Scientist: The target is an archease domain-containing protein: MRKNFEHTADIGIEIESPTLSEAFQEVSLSFSEIITGGSLPEVLTSKEVFLESDNLDSLLVDFLSYLIVLFDTDDFIAGSAKLEISKKNSFQIAGKLVGETYNQDKHGYGVEIKAISYHQLLVQEGPPAHLRVILDL

The starting nanobody is: EVQLVESGGGVVQPGGSLRLSCAASGFTLSDYPMYWYRQAAGIERELIATILVMGSRIYVDSVKGRFTISRDNSENTMYLQMNSLRAEDTGLYYCARPVGYGSPLFYWGQGTLVTVSS

Predicted structure:
Amino acid sequence: MRKNFEHTADIGIEIESPTLSEAFQEVSLSFSEIITGGSLPEVLTSKEVFLESDNLDSLLVDFLSYLIVLFDTDDFIAGSAKLEISKKNSFQIAGKLVGETYNQDKHGYGVEIKAISYHQLLVQEGPPAHLRVILDL
Amino acid sequence: EVQLVESGGGVVQPGGSLRLSCAASGFTLSDYPMYWYRQAAGIERELIATILVMGSRIYVDSVKGRFTISRDNSENTMYLQMNSLRAEDTGLYYCARPVGYGSPLFYWGQGTLVTVSS
């Protein structure tokens, strides 16, 4: 289950999934929906994901930052994701995002994101996994 | 006002090293993903290194293992340590910050010139 919601001048992502890996996959789709105003792109090209962090909260923040970087630098938005979260010495997320180059005429437009808020940031492994993050607009 | 000021460029022989600095003002550097770009003559700017909000670092293949992006939050400054420099690394190096997340617009510095020649 994934749900986007408005909070004052902000937008929130809240996700409940059977696994944490699936929850992070849903985050990538929610990000695309926020950019487009609700639509998801076709799945044509892939981008690799590999990030490490000492804790799950920081992993989620850097994962969102990475999605923002892919959009800012490559105009990439994801329509599907296959990701695995594991823990060795640190938490790792690895896998692929599949999507296409954002085109405003094709995909529409939503909102500009100013920052990732730490207010009400939540990452629970579960089961079920539960993520909550607020994006400042 | 947001400002980015690069420094540390210069002339160096192949195999040499340089350390570039990007002094930021008007914002807290760690609140944004930060970028290094380079531009060779007649070519579009190329993203070469990124540092994410929580400090994860990403590089293009052509510089991976040779360049290191870092930041010092107490000085509000980002760095690019460039080792094992090659002639093809010659160009104007820019630091950049997005205007906002999801915006195609960036704040840019003025650039610092790196020349790698014998």

Colleague: All structures and binding effects here are computed from modelled interfaces, not measured.

Scientist: What does Y32W+Y101Q do to the nanobody?

Colleague: Predicted binding is reduced, so the start remains the current lead. Y32 in CDR1 only grazes target K114, whereas Y101 in CDR3 rests against target I68 and I113 through I116. The variant cannot be placed reliably. Losing the ring at 101 may be responsible, but the substitutions are not separated.

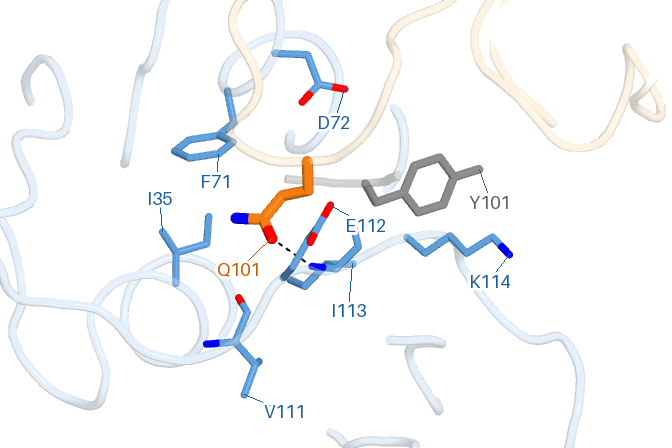
Y101Q near target F71, D72 and I113, with the old side chain gray, the new one orange and target residues blue. These views use one predicted model apiece and draw its polar contacts as dashes; some don't hold up in repeat predictions, and the text doesn't count them.

Scientist: And Y101F+G102L?

Colleague: Computed binding goes up, and this becomes the current lead. F101 keeps the tyrosine's contacts. L102 retains glycine's backbone hydrogen bond to target D72 and adds packing against target F31, I35, I68, F71 and I113, while binder G55 gains a backbone bond to target D62. Covering that hydrophobic patch plausibly helps, though the gain belongs to the pair.

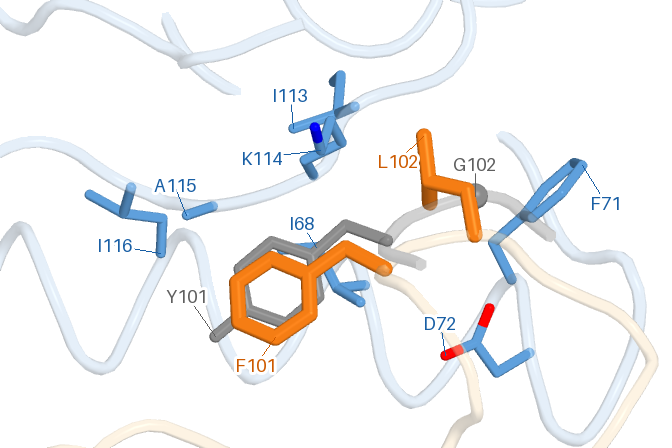
Y101F+G102L with target I68, F71, D72 and I113.

Scientist: What about L52V, in CDR2?

Colleague: It is a large predicted loss. Binder L52 sits among target L51, D62, S65 and Y66, and with valine no dependable complex emerges. The shorter, beta-branched side chain may fit that site poorly.

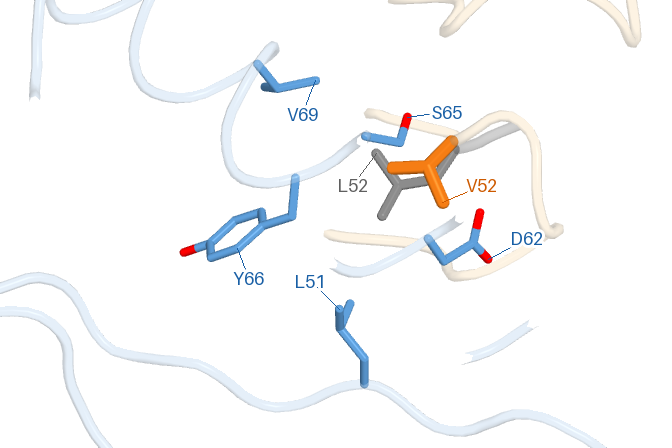
L52V overlaid on the earlier pose, with target L51, D62, S65 and Y66.

Scientist: And L52M?

Colleague: Predicted binding is sharply reduced again, with no trustworthy placement. Methionine is hydrophobic and long enough to reach the same neighbors, which suggests that leucine's particular shape matters.

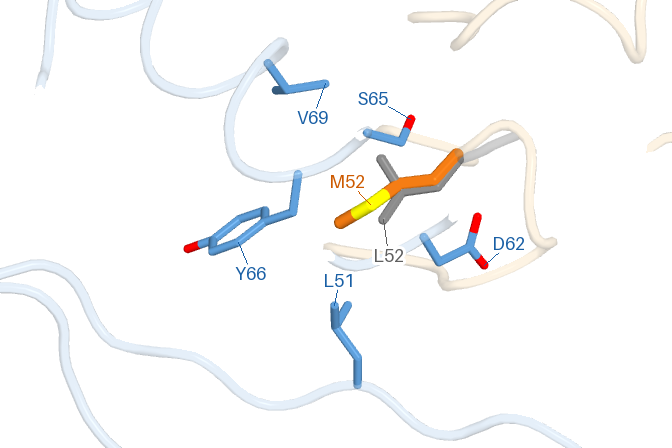
L52M overlaid on the earlier pose, with target L51, Y66 and V69.

Scientist: How does V53I+S56P fare?

Colleague: It is a much poorer predicted binder, with an uncertain position. In the current lead, V53 touches target V61 and S65, and S56 hydrogen-bonds to target D62 and the E52 backbone. Proline lacks both serine's hydroxyl and its backbone NH, so it could disrupt that network, though isoleucine may contribute.

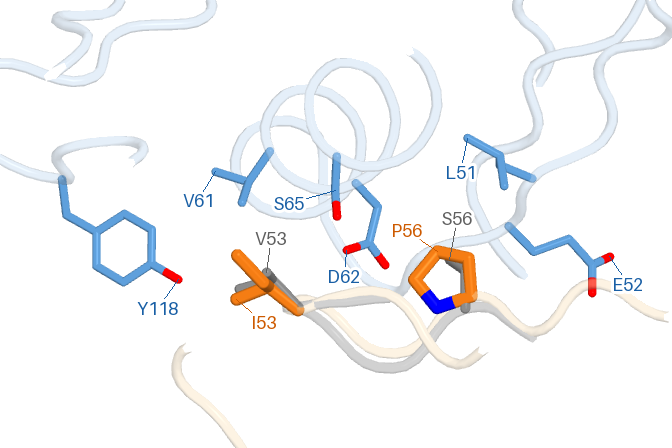
V53I+S56P overlaid on the earlier pose, with target E52, V61, D62 and S65.

Scientist: What happens with S56Y+F101M?

Colleague: Computed binding goes down steeply, and the new contacts cannot be assigned. Tyrosine may be too bulky for serine's place beside target D62, while methionine removes the ring lying along target I113 through I116. Either could matter.

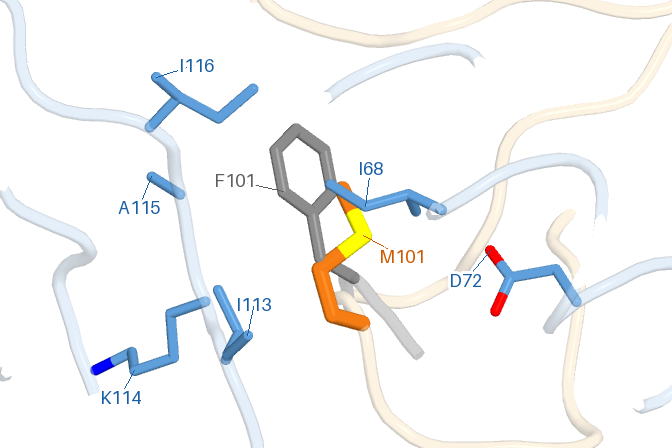
F101M overlaid on the earlier pose, with target I68 and I113 through I116.

Scientist: And F101L alone?

Colleague: Predicted binding is improved, and L101 joins the current lead. Leucine still meets target I68, K114 and A115, but gives up packing on I113 and I116 and the backbone bond to I113. The ring appears dispensable, though these contacts do not explain the gain.

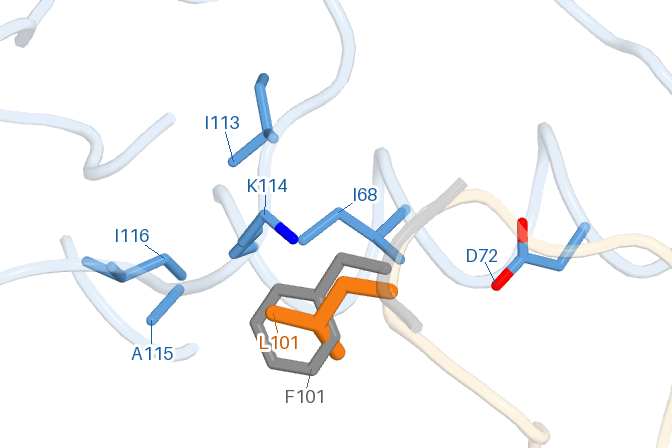
F101L with target I68, I113, K114 and A115.

Scientist: The next step is L52R+L101I. What follows?

Colleague: A large predicted loss, without a credible bound arrangement. Arginine brings length and charge to leucine's site beside target L51 and Y66, and isoleucine shifts the branching next to target I68. Either might spoil the fit.

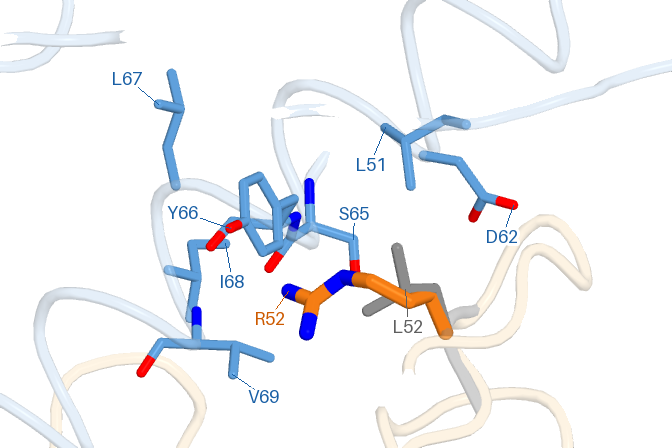
L52R overlaid on the earlier pose, with target L51, D62 and Y66.

Scientist: What does V53L do?

Colleague: The modelled interface improves greatly, making this the current lead. L53 keeps valine's packing against target V61 and S65 and its backbone bond to D62, and adds a backbone bond to target S65. The longer side chain may seat CDR2 better against this helix.

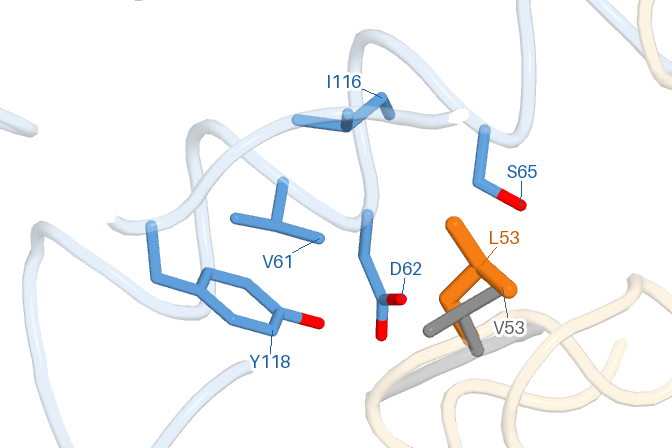
V53L with target V61, D62, S65 and I116.

Scientist: And P98A+P104G, in CDR3?

Colleague: That is a predicted gain, and both carry forward. Each proline only brushes target D72. So does A98, but G104 forms a backbone hydrogen bond to it, while binder L101 loses its packing on target K114 and A115. Removing the prolines may let the loop settle around the aspartate.

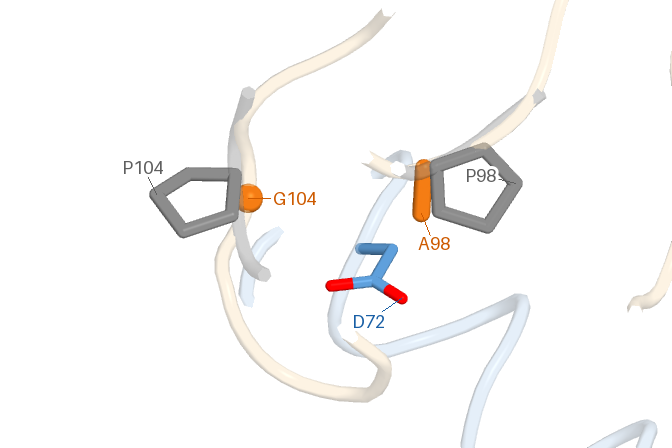
P98A+P104G with target D72.

Scientist: How about L102D?

Colleague: Computed binding goes down. Leucine's hydrophobic packing disappears, and the aspartate lies near target E112, where like charges probably repel. Binder positions 102 to 104 also lose their backbone bonds to target D72. New contacts elsewhere, including a bond from binder Y35 to D72, apparently do not compensate.

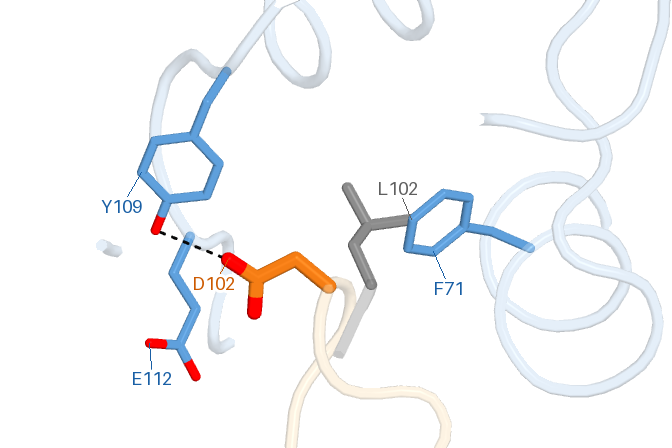
L102D with target F71, Y109 and E112, the old binder overlaid on the new pose.

Scientist: What comes of L52F+L101P?

Colleague: The modelled interface deteriorates badly. F52 keeps leucine's neighbors and adds target V69. P101 still touches target I68 and I113, but lacks the backbone bond to I113 that L101 has regained in the current lead. Binder L53 also loses its bond to target S65. Proline's missing NH and crowding by the ring are both plausible causes.

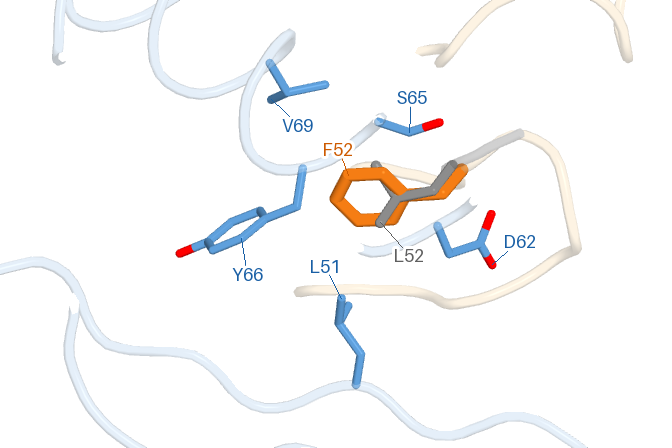
L52F with target L51, S65, Y66 and V69.

Scientist: And L52G+L53I?

Colleague: Predicted binding is greatly reduced, and the docking is unresolved. Glycine removes the side chain at 52, while isoleucine reshapes one that now reaches target V61, S65 and I116. Both changes could loosen CDR2's hold on the helix.

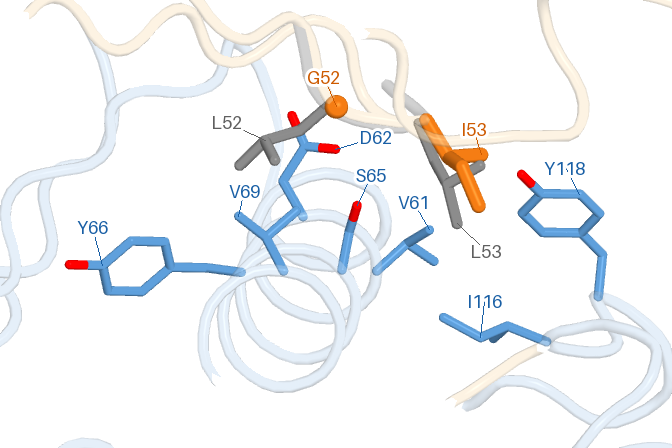
L52G+L53I overlaid on the earlier pose, with target V61, S65, Y66 and I116.

Scientist: What about P33T+F106E?

Colleague: This is a far poorer predicted binder. T33 in CDR1 preserves proline's contact with target V69, but E106 in CDR3 finds no lasting partner, where phenylalanine lies against target D72 and T73. Binder T50 and L52 also lose some packing, although S103 gains a bond to target E112. An acid may be unwelcome near D72, but this step does not isolate it.

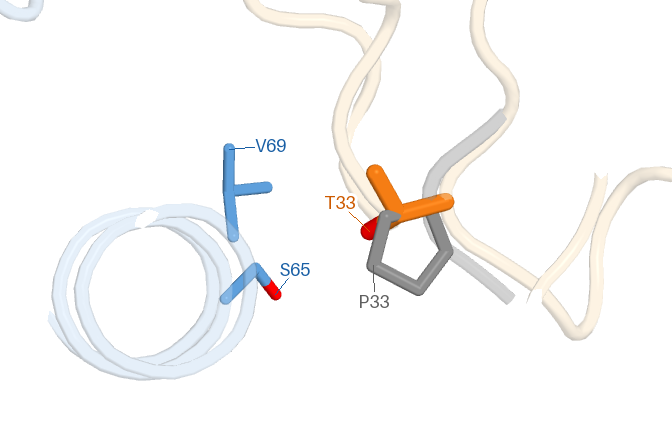
P33T with target S65 and V69.

Scientist: And L53R?

Colleague: Computed binding goes down sharply. Arginine keeps the backbone bonds to target D62 and S65, but trades packing on V61, S65 and I116 for target Y118. This suggests that leucine's nonpolar fit is needed alongside those bonds.

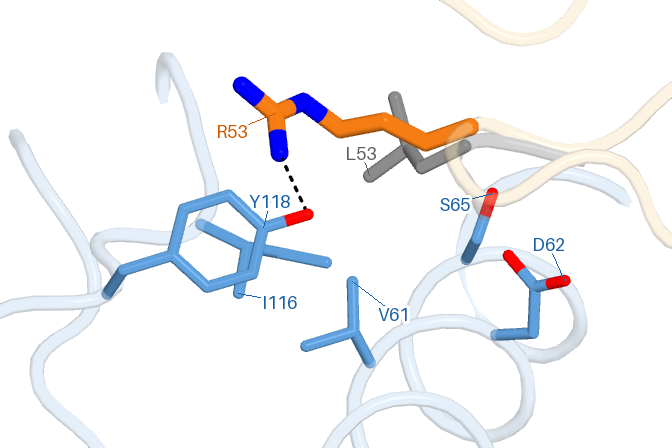
L53R with target V61, S65, I116 and Y118.

Scientist: How does A98R+L101F turn out?

Colleague: It gives a large predicted loss. R98 forms a salt bridge with target D72, and F101 spreads onto target F31, I35 and F71, its backbone bond moving from I113 to E112. Meanwhile, binder L102 loses target F31, L52 loses target L51, and S56 loses its bond to target E52. The bulkier pair may make its new contacts by displacing more useful ones.

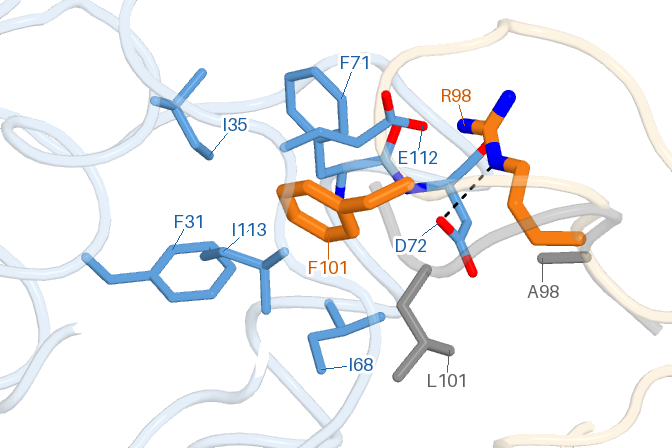
A98R+L101F with target F31, I35, F71, D72 and E112.

Scientist: What does L52K+M54Y do?

Colleague: Predicted binding is heavily reduced, with no reliable complex to inspect. Lysine puts a charge in leucine's site, and tyrosine replaces a flexible methionine nestled among target S58, V61, D62 and Y118. Either could be a poor match.

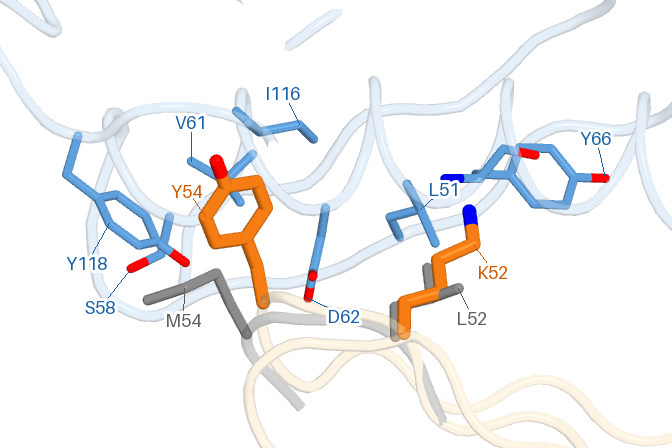
L52K+M54Y overlaid on the earlier pose, with target L51, S58, Y66 and Y118.

Scientist: And M54N?

Colleague: It is a much poorer predicted binder, and its placement is uncertain. Asparagine is shorter and polar, so it probably cannot reproduce methionine's packing against target V61 and Y118.

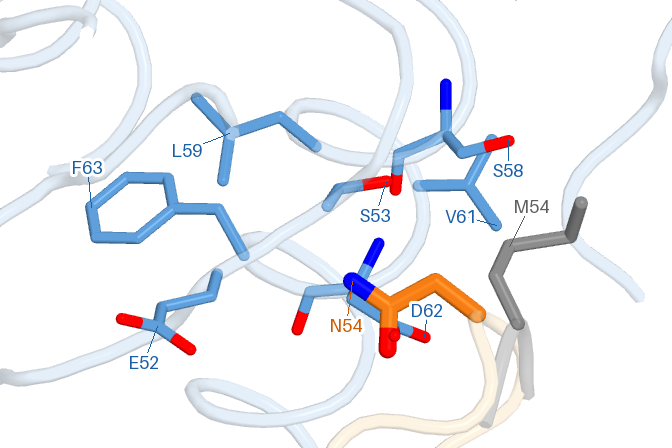
M54N overlaid on the earlier pose, with target S58, V61 and D62.

Scientist: Which design is best overall?

Colleague: The current lead, with V53L+P98A+Y101L+G102L+P104G, a far better predicted binder than the start: EVQLVESGGGVVQPGGSLRLSCAASGFTLSDYPMYWYRQAAGIERELIATILLMGSRIYVDSVKGRFTISRDNSENTMYLQMNSLRAEDTGLYYCARAVGLLSGLFYWGQGTLVTVSS

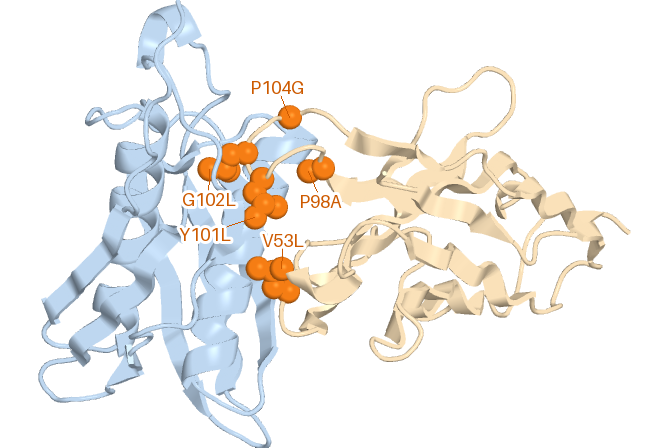
The final complex, with the target pale blue, the binder pale orange and side chains that differ from the start as orange spheres.

Scientist: So what does this target want from a binder?

Colleague: The predictions favor well-fitted hydrophobic side chains around hydrogen bonds to target D62 and D72. In CDR2, that means leucines at 52 and 53, methionine at 54 and probably serine at 56, with the backbone from 53 to 56 bonding to D62.

In CDR3, they favor leucine at 101 against target I68 and I113, and leucine at 102 on the patch around target F31, I35 and F71. Small residues at 98 and 104, supported only as a pair, accompany backbone bonds from 102 through 104 to D72. Binder P33, Y35 and F106 add packing along target V69, D72 and T73.

They disfavor replacing binder L52, even conservatively, or putting arginine at 53, asparagine at 54 or aspartate at 102. Paired substitutions also caution against proline where the backbone forms hydrogen bonds, and against bulk that adds contacts at its neighbors' expense.